Single mutations in a nanobody designed against a predicted Faecalibacterium transcriptional regulator

The target is a predicted transcriptional regulator from Faecalibacterium, or possibly one domain of it.

Target sequence: MIATTRCKGGREQVREYLIEAREKAGLTQQDVANRIGISRQYYQMVETGERQKRMDLSLAGGLSVVLNIPIAEIVQRESAAQESERQEGGAHDAET

Starting nanobody (VHH) binder, numbered sequentially like the target: QVQLQESGGGLVQAGGSLRLSCAASGSISSALGMTWYRQAPGKQREWVATMMSSGTLDYASSVEGRFTLSRDNAKNTVYLQMNSLKPEDTAVYYCNLLTLSGRYWGQGTQVTVSS

This is the structural model for those sequences.
Amino acid sequence: MIATTRCKGGREQVREYLIEAREKAGLTQQDVANRIGISRQYYQMVETGERQKRMDLSLAGGLSVVLNIPIAEIVQRESAAQESERQEGGAHDAET
Amino acid sequence: QVQLQESGGGLVQAGGSLRLSCAASGSISSALGMTWYRQAPGKQREWVATMMSSGTLDYASSVEGRFTLSRDNAKNTVYLQMNSLKPEDTAVYYCNLLTLSGRYWGQGTQVTVSS
């Protein structure tokens, strides 16, 4: 059995802000997925951080429209998550 | 503001292939993704496959491995190559474009797979 391997600094990060926005809007994961045009399973993984660890800009735009989240807030939260991952990695990139 | 034109539907025997096209005209600079849905008579519309403008692809489990998305950027067209077709694939297929300004639907194209 091949085990799933992660770097210690590459832990999945749940996107609670998406969950909160969806619940505030009264939508299920299926509702959001259908409006975005992706599978419910894929959207669930986006919420848990298992997919889109670096969120595509097109997905961010879709989520902004569907969940009524200002695009700047999505950018801010995603940028903060990426900075935390870099700092936990710690290593200076010695390669060009 | 955006118009979508599906084409490529028809009647095929089980095991056969079809290639659907969804051509977009008008302003698509704010496009976020293009999605294929299908609806068989008496059933709810179901999601089939999506290409996000980033290039990310996602397929329904019922079609994964048999259907393939591709695009021609010069023609603003997304293709759905459907192989190993089954009678349960019989439906009207719709393309849908999600943009920052809203969602746009094509008129649909009939796919009929005979056993």
């Amino acid at each position: 059995m091949i085990a799933t391997t992660r770097c210690k600094g590459g832990r999945e990060q749940v996107r609670e802000y998406l969950i909160e926005a969806r619940e505030k809007a009264g939508l299920t994961q299926q509702d959001v997925a259908n409006r975005i045009g992706i599978s419910r399973q894929y959207y669930q993984m986006v919420e848990t951080g298992e997919r889109q660890k670096r969120m595509d800009l097109s997905l961010a735009g879709g989520l902004s429209v569907v969940l009524n989240i200002p695009i700047a807030e999505i950018v801010q939260r995603e940028s903060a998550a990426q900075e935390s991952e870099r700092q936990e990695g710690g290593a200076h990139d010695a390669e060009t | 503001q955006v118009q979508l034109q599906e084409s490529g539907g028809g009647l095929v025997q089980a095991g056969g292939s079809l290639r659907l096209s969804c051509a977009a005209s008008g302003s698509i600079s704010s496009a976020l993704g293009m999605t294929w849905y299908r609806q068989a008579p008496g059933k709810q519309r179901e999601w089939v496959a999506t290409m996000m403008s980033s290039g990310t692809l996602d397929y329904a489990s019922s079609v994964e491995g048999r259907f393939t998305l591709s695009r021609d950027n010069a023609k603003n067209t997304v293709y759905l190559q459907m192989n190993s077709l089954k009678p349960e694939d019989t439906a009207v297929y719709y393309c849908n474009l999600l943009t920052l300004s809203g969602r746009y639907w094509g008129q649909g194209t009939q796919v009929t797979v005979s056993s």

All structures and effects described here come from computational prediction rather than measurement, and real binding may differ.

If D58F is introduced into the starting design, which serves as the first baseline, the predicted result is a large impairment of binding. Asp58, in CDR2 of the binder, hydrogen-bonds to the side chain and backbone of Ser39 in a target loop. Phenylalanine cannot make these bonds, and the variant has no reliable placement on the target. In this background, the polar link may help to locate the binder.

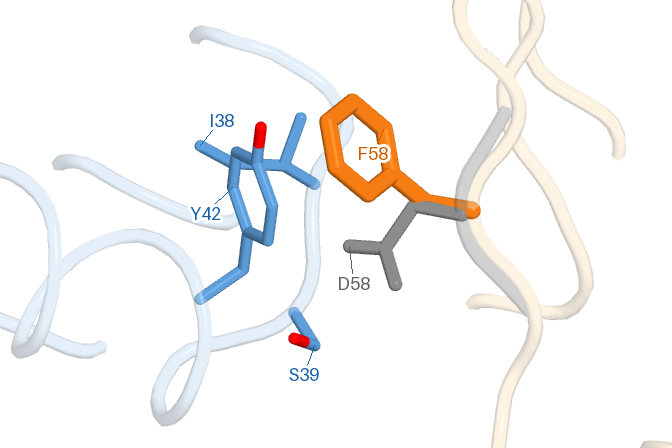
D58F laid onto the earlier design's pose beside target Ile38, Ser39 and Tyr42, with the old side chain gray, the new one orange and target residues blue, as in all close-ups. Each close-up shows one of several predicted models, with close polar atoms joined by dashes; a bond that most other predictions lack is treated as absent in the text.

For the M52K variant, binding to the target probably deteriorates sharply. Met52 of CDR2 lies in light contact with target Ile38, Asp56, Ser58 and Leu59, whereas the lysine variant cannot be docked with confidence. The site is partly hydrophobic, and the cost of burying a charge there may outweigh any attraction to the target's Asp56.

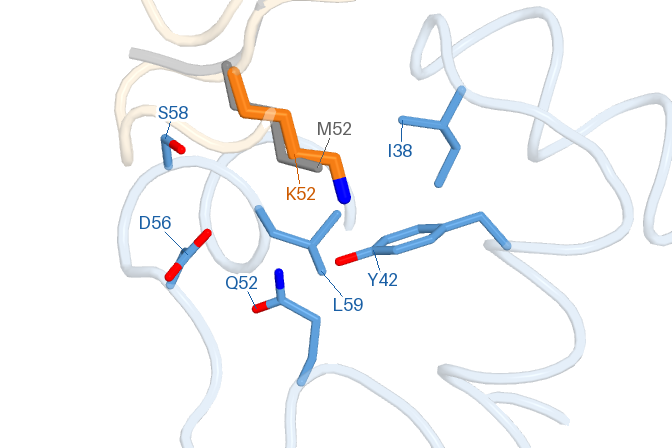
M52K laid onto the earlier design's pose, with target Ile38, Asp56, Ser58 and Leu59.

In the S53G variant, predicted recognition of the target is improved over the baseline. Position 53 of CDR2 only grazes target Ser58, as either serine or glycine, so the contacts do not explain the gain. Glycine allows backbone angles that other residues disfavor and may let the loop settle more easily. S53G is carried forward.

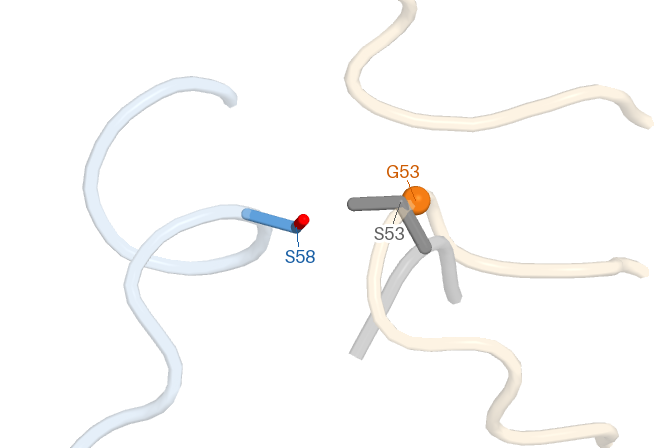
S53G beside target Ser58.

The L98F variant of the binder is expected to lose much of its affinity. Leu98, in CDR3, lightly touches the helical target residues Arg35, Ile36, Gly62 and Val65. With phenylalanine, no dependable binding arrangement emerges, which suggests that a rigid ring fits this space less well than leucine does.

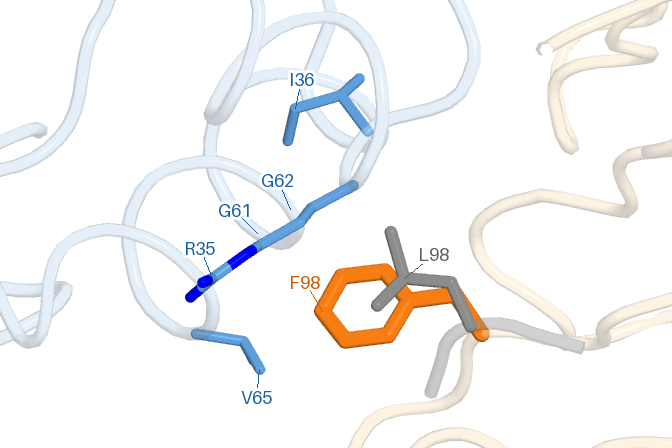
L98F laid onto the earlier design's pose, with target Arg35, Ile36, Gly62 and Val65.

Judged against the baseline, L32I confers greatly diminished predicted binding. Leu32 of CDR1 rests against Ser58 and Gly61 on a target helix, and the isoleucine variant leaves the binder's position uncertain. The two side chains are equal in size and similarly hydrophobic, so shape is the likely issue. Isoleucine branches next to the backbone and may not reach the flat surface that the target's glycine exposes.

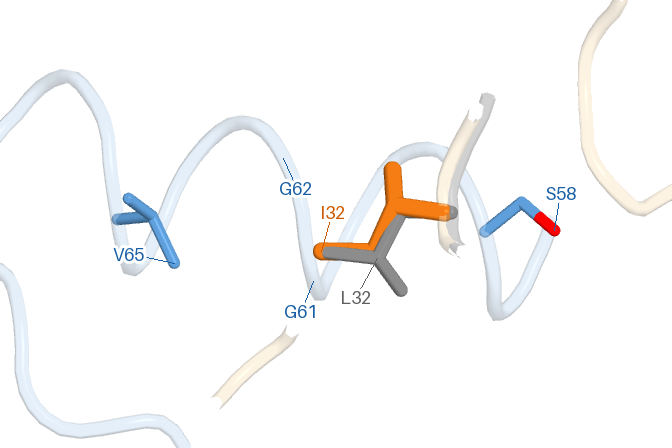
L32I with target Ser58, Gly61, Gly62 and Val65.

The binder with T56F is a stronger predicted hit than the baseline. Thr56 of CDR2 has only marginal contact with the target's Asp56 at this stage, while the phenylalanine packs against target Tyr42. A large ring plausibly bridges a gap that threonine cannot, and the tyrosine offers it an aromatic partner. T56F joins S53G in the baseline.

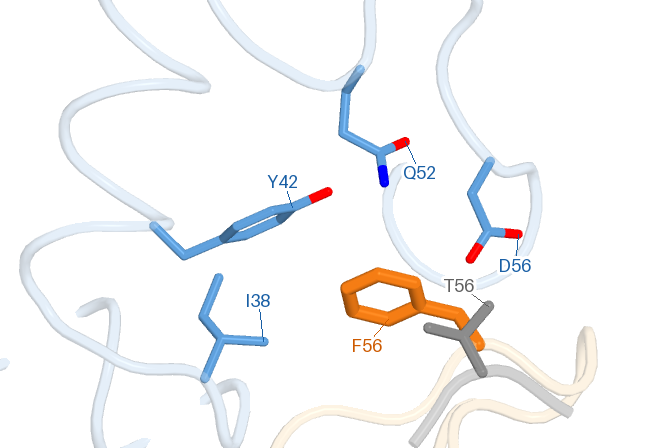
T56F with target Ile38, Tyr42, Gln52 and Asp56.

If L32P is introduced, binding is predicted to be severely impaired. The binder's Leu32 lies against target Gly61, but proline keeps no stable contact and the whole binder shifts. Binder Tyr37, Thr50 and Met52 lose their packing against target Asn34, Gly37 and Ser58, respectively. New hydrogen bonds from binder Asp58 to target Ser39, and contact between binder Leu100 and target Ile71, do not compensate. Like isoleucine, proline probably lacks the reach of leucine, and it also constrains the CDR1 backbone.

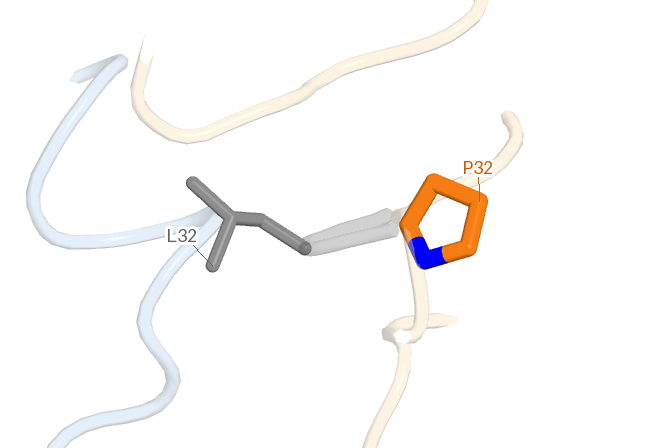
L32P with the old binder laid onto the new pose and no target residue near enough to be drawn.

For L98F, now in the background of S53G and T56F, binding probably deteriorates greatly. This time the ring can be placed, keeping the leucine's contacts with target Gly62 and Val65 and adding Val66. Binder Asp58 also gains a hydrogen bond to the target's Ser39 backbone. However, binder Tyr37 and Arg103 no longer pack against target Asn34 and Arg35, so the extra bulk appears to gain contact with one helix at the expense of another.

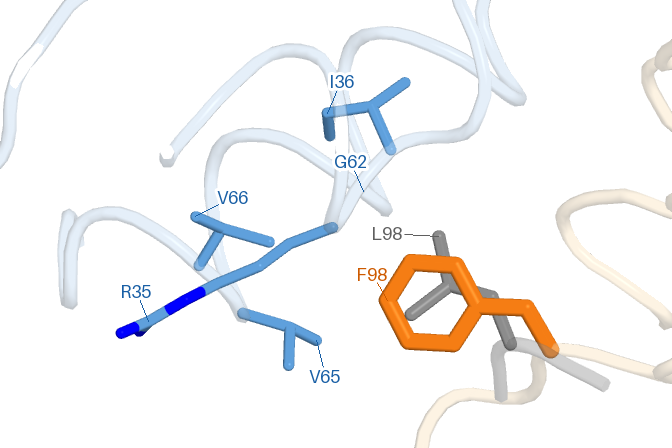
L98F with target Arg35, Ile36, Gly62, Val65 and Val66.

In the L100I variant, computed recognition of the target is about equal to that of the baseline. Either side chain at this CDR3 position just brushes target Val65, and such a peripheral site probably places little demand on shape. A hydrogen bond appears between binder Asp58 and the target's Ser39 backbone without evident benefit. Leu100 is retained.

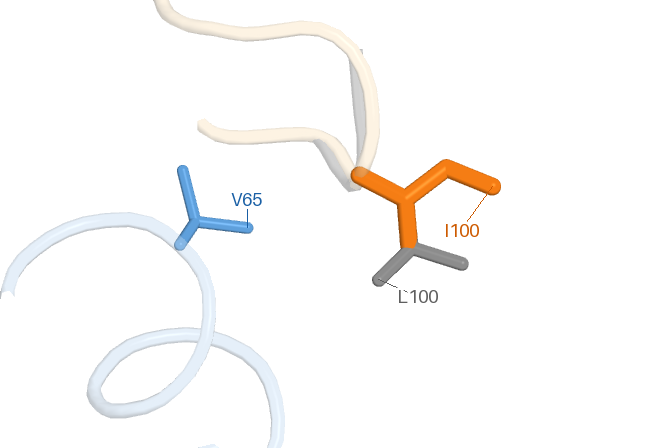
L100I beside target Val65.

The T50S variant is predicted to lose affinity. Serine at this CDR2 position preserves both the threonine's hydrogen bond to the backbone of target Gly37 and its packing against that residue, and binder Asp58 again gains a bond to the target's Ser39 backbone. These contacts do not account for the loss. The threonine methyl group may fill a small space or hold the hydroxyl in position.

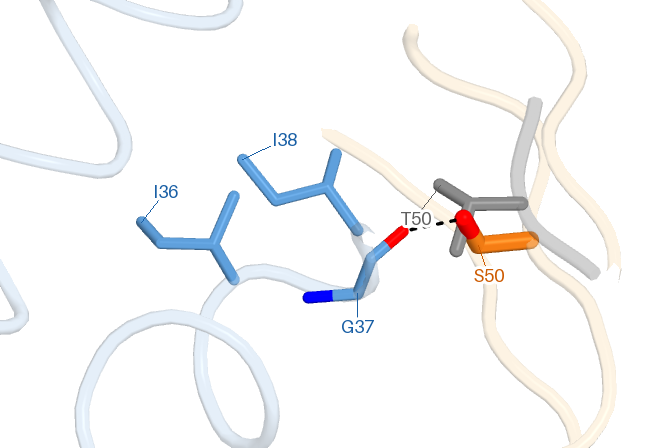
T50S with target Ile36, Gly37 and Ile38.

Judged against the baseline, D58T is expected to diminish binding substantially. The binder's Asp58 now makes only slight contact with target Ile38 and Ser39, yet the threonine variant has no well-defined position on the target. A short, branched side chain may give up the aspartate's intermittent bonding to the serine while supplying too little packing in return.

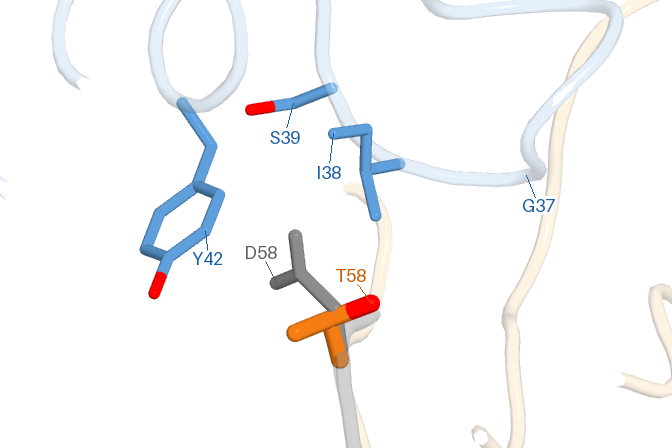
D58T laid onto the earlier design's pose, with target Gly37, Ile38, Ser39 and Tyr42.

The binder with D58F added to S53G and T56F is a stronger predicted hit than the baseline. Where aspartate only skirts target Ile38 and Ser39, phenylalanine packs against target Ile38 and Tyr42, and the binder's Phe56 gains contact with target Asp56. The same mutation is strongly unfavorable in the starting design, so its effect depends on S53G, T56F or both. Possibly the altered CDR2 relies less on the target's Ser39 and presents the ring to the nonpolar patch beside it. D58F is carried forward.

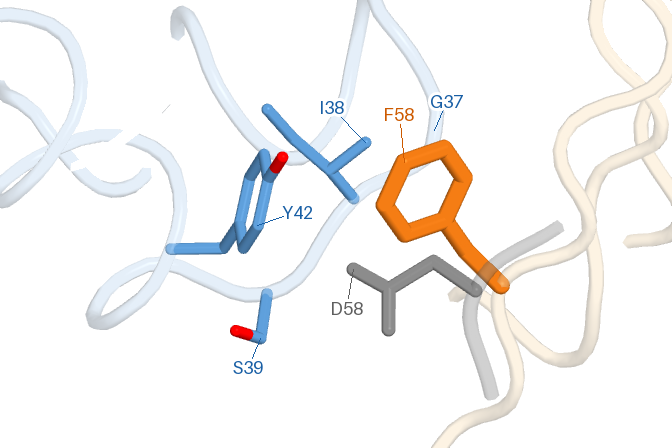
D58F with target Gly37, Ile38, Ser39 and Tyr42.

If F58L is introduced, the prediction is a large impairment of binding. Leucine keeps the phenylalanine's contact with target Ile38 but not with Tyr42, and binder Phe56 loses its packing against target Asp56. A new hydrogen bond from binder Arg103 to the target's Arg35 backbone does not offset this. Hydrophobicity alone seems insufficient, and the reach and flat face of the ring probably matter.

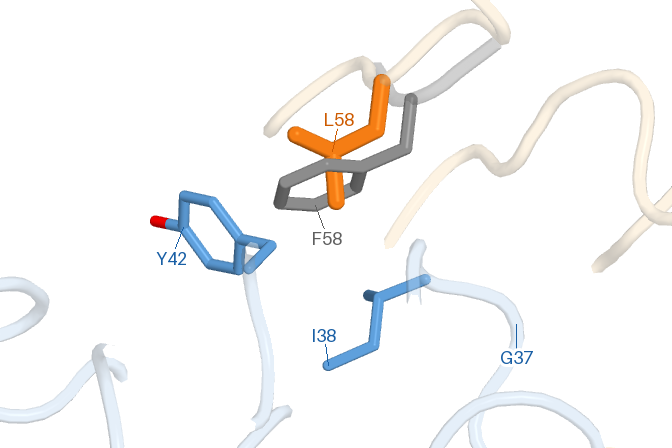
F58L with target Gly37, Ile38 and Tyr42.

For the S54N variant, binding probably deteriorates. Ser54 of CDR2 hydrogen-bonds to target Asp56 and, through its backbone, to target Ser58. Asparagine keeps these bonds and also packs against the aspartate, while binder Phe56 loses its own contact with that residue. The larger amide may crowd out its neighbor at a site where a small hydroxyl suffices.

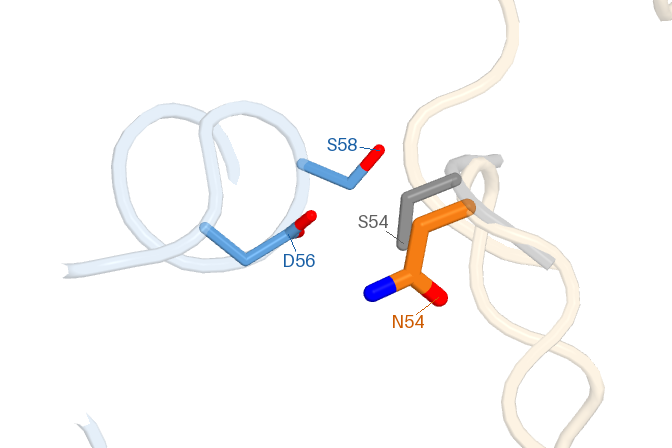
S54N with target Asp56 and Ser58.

In the F58E variant, predicted recognition is much poorer than in the baseline. Glutamate still contacts target Ile38 and hydrogen-bonds to the side chain and backbone of target Ser39, as the original aspartate does in the starting design. It gives up target Tyr42, however, and binder Phe56 switches from target Asp56 to that tyrosine. In this background, polar bonds at an exposed loop appear to be worth less than aromatic packing.

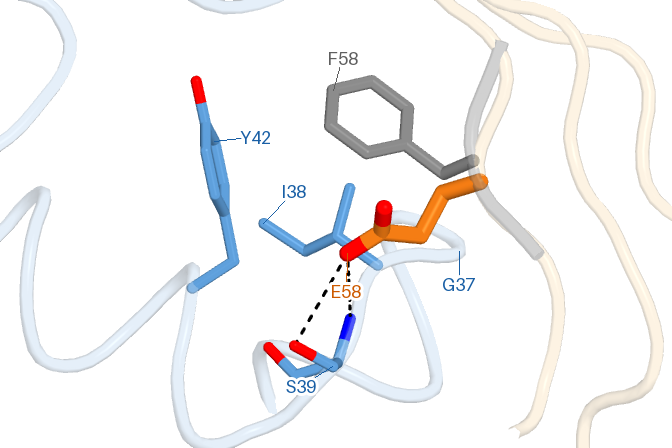
F58E with target Gly37, Ile38, Ser39 and Tyr42.

The L98D variant is expected to suffer a large loss of affinity. The binder's Leu98 sits against target Val65, and with aspartate no convincing complex is obtained. A short, charged side chain would remove hydrophobic contact and set a carboxylate against a nonpolar surface. Together with L98F, this suggests a need for a medium-sized aliphatic residue.

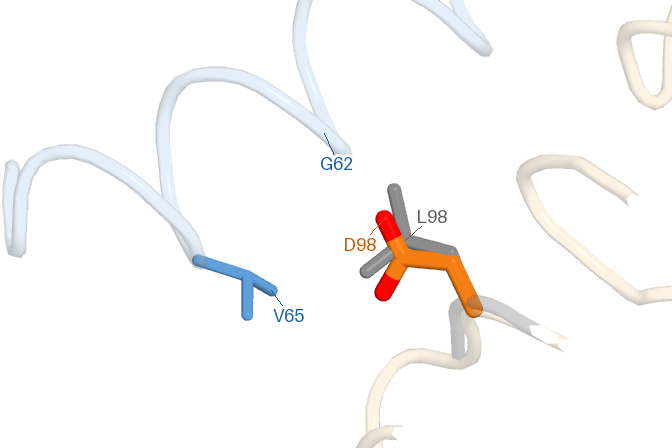
L98D laid onto the earlier design's pose, with target Gly62 and Val65.

Judged against the baseline, F56N confers far weaker predicted binding. The binder's Phe56 leans on target Asp56, and although asparagine could in principle hydrogen-bond to that residue, the variant cannot be placed reliably. As with the earlier comparison to threonine, a broad side chain seems to serve better than a small polar one, perhaps also by supporting the binder's nearby Phe58.

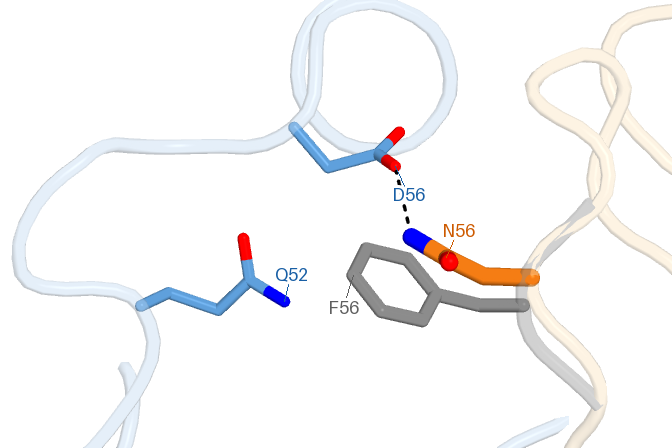
F56N with target Gln52 and Asp56.

The binder with F58N is a much weaker predicted hit than the baseline. The mutation removes the ring that spans target Ile38 and Tyr42, and the resulting complex is poorly defined. Asparagine is probably too small and polar to cover this patch, in keeping with the leucine and glutamate results.

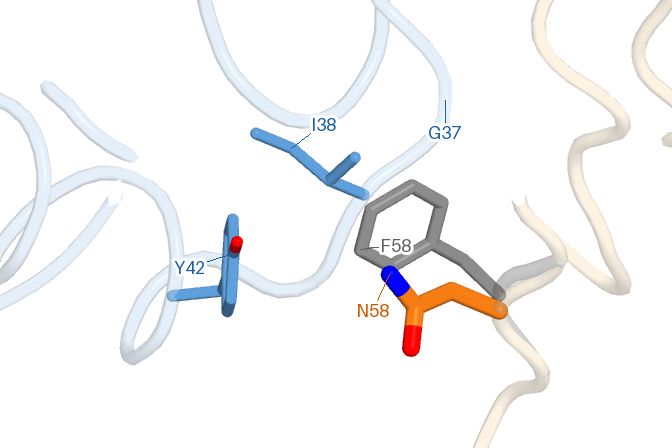
F58N laid onto the earlier design's pose, with target Gly37, Ile38 and Tyr42.

The best design overall carries S53G, T56F and D58F, all in CDR2. Its predicted binding is far better than that of the starting design, although confidence in the modelled interface is only moderate.

Final sequence: QVQLQESGGGLVQAGGSLRLSCAASGSISSALGMTWYRQAPGKQREWVATMMGSGFLFYASSVEGRFTLSRDNAKNTVYLQMNSLKPEDTAVYYCNLLTLSGRYWGQGTQVTVSS

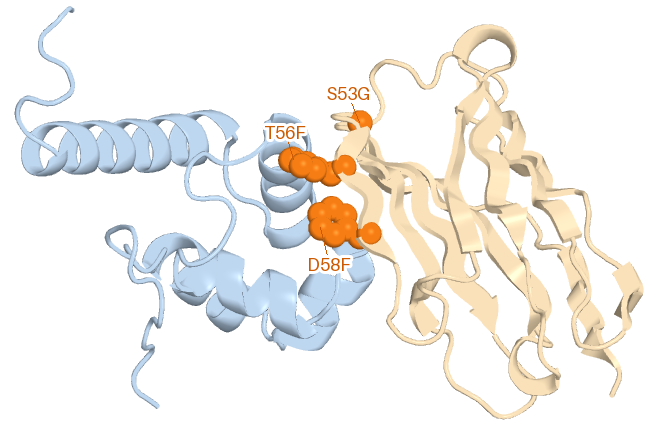
The final complex, with the target pale blue, the binder pale orange and the side chains that differ from the start shown as orange spheres.

Against this target, the predictions favor phenylalanine at binder position 58 to cover target Ile38 and Tyr42, but only in the background containing Gly53 and Phe56. Near target Asp56, they favor the ring of binder Phe56 alongside the small hydrogen-bonding Ser54. The target helix running through Ser58, Leu59, Gly61, Gly62 and Val65 is best met by nonpolar side chains of particular shape, namely binder Leu32, Met52 and Leu98, while position 100 accepts leucine or isoleucine. Threonine is preferred to serine at binder position 50, facing the backbone of target Gly37.

The binder's framework also contributes, with Tyr37 hydrogen-bonding to the backbone of target Asn34, and Trp47 bonding to the backbone of target Gly37 and covering the loop through Ser39. Binder Arg103 packs against target Arg35 despite their like charges. These three binder positions are not varied, so their preferences remain unknown.

The predictions disfavor lysine at binder position 52, aspartate or phenylalanine at 98, isoleucine or proline at 32, asparagine at 54, and smaller or polar replacements for either CDR2 phenylalanine. An added hydrogen bond or contact is not in itself a sign of better predicted binding, particularly when packing is lost elsewhere.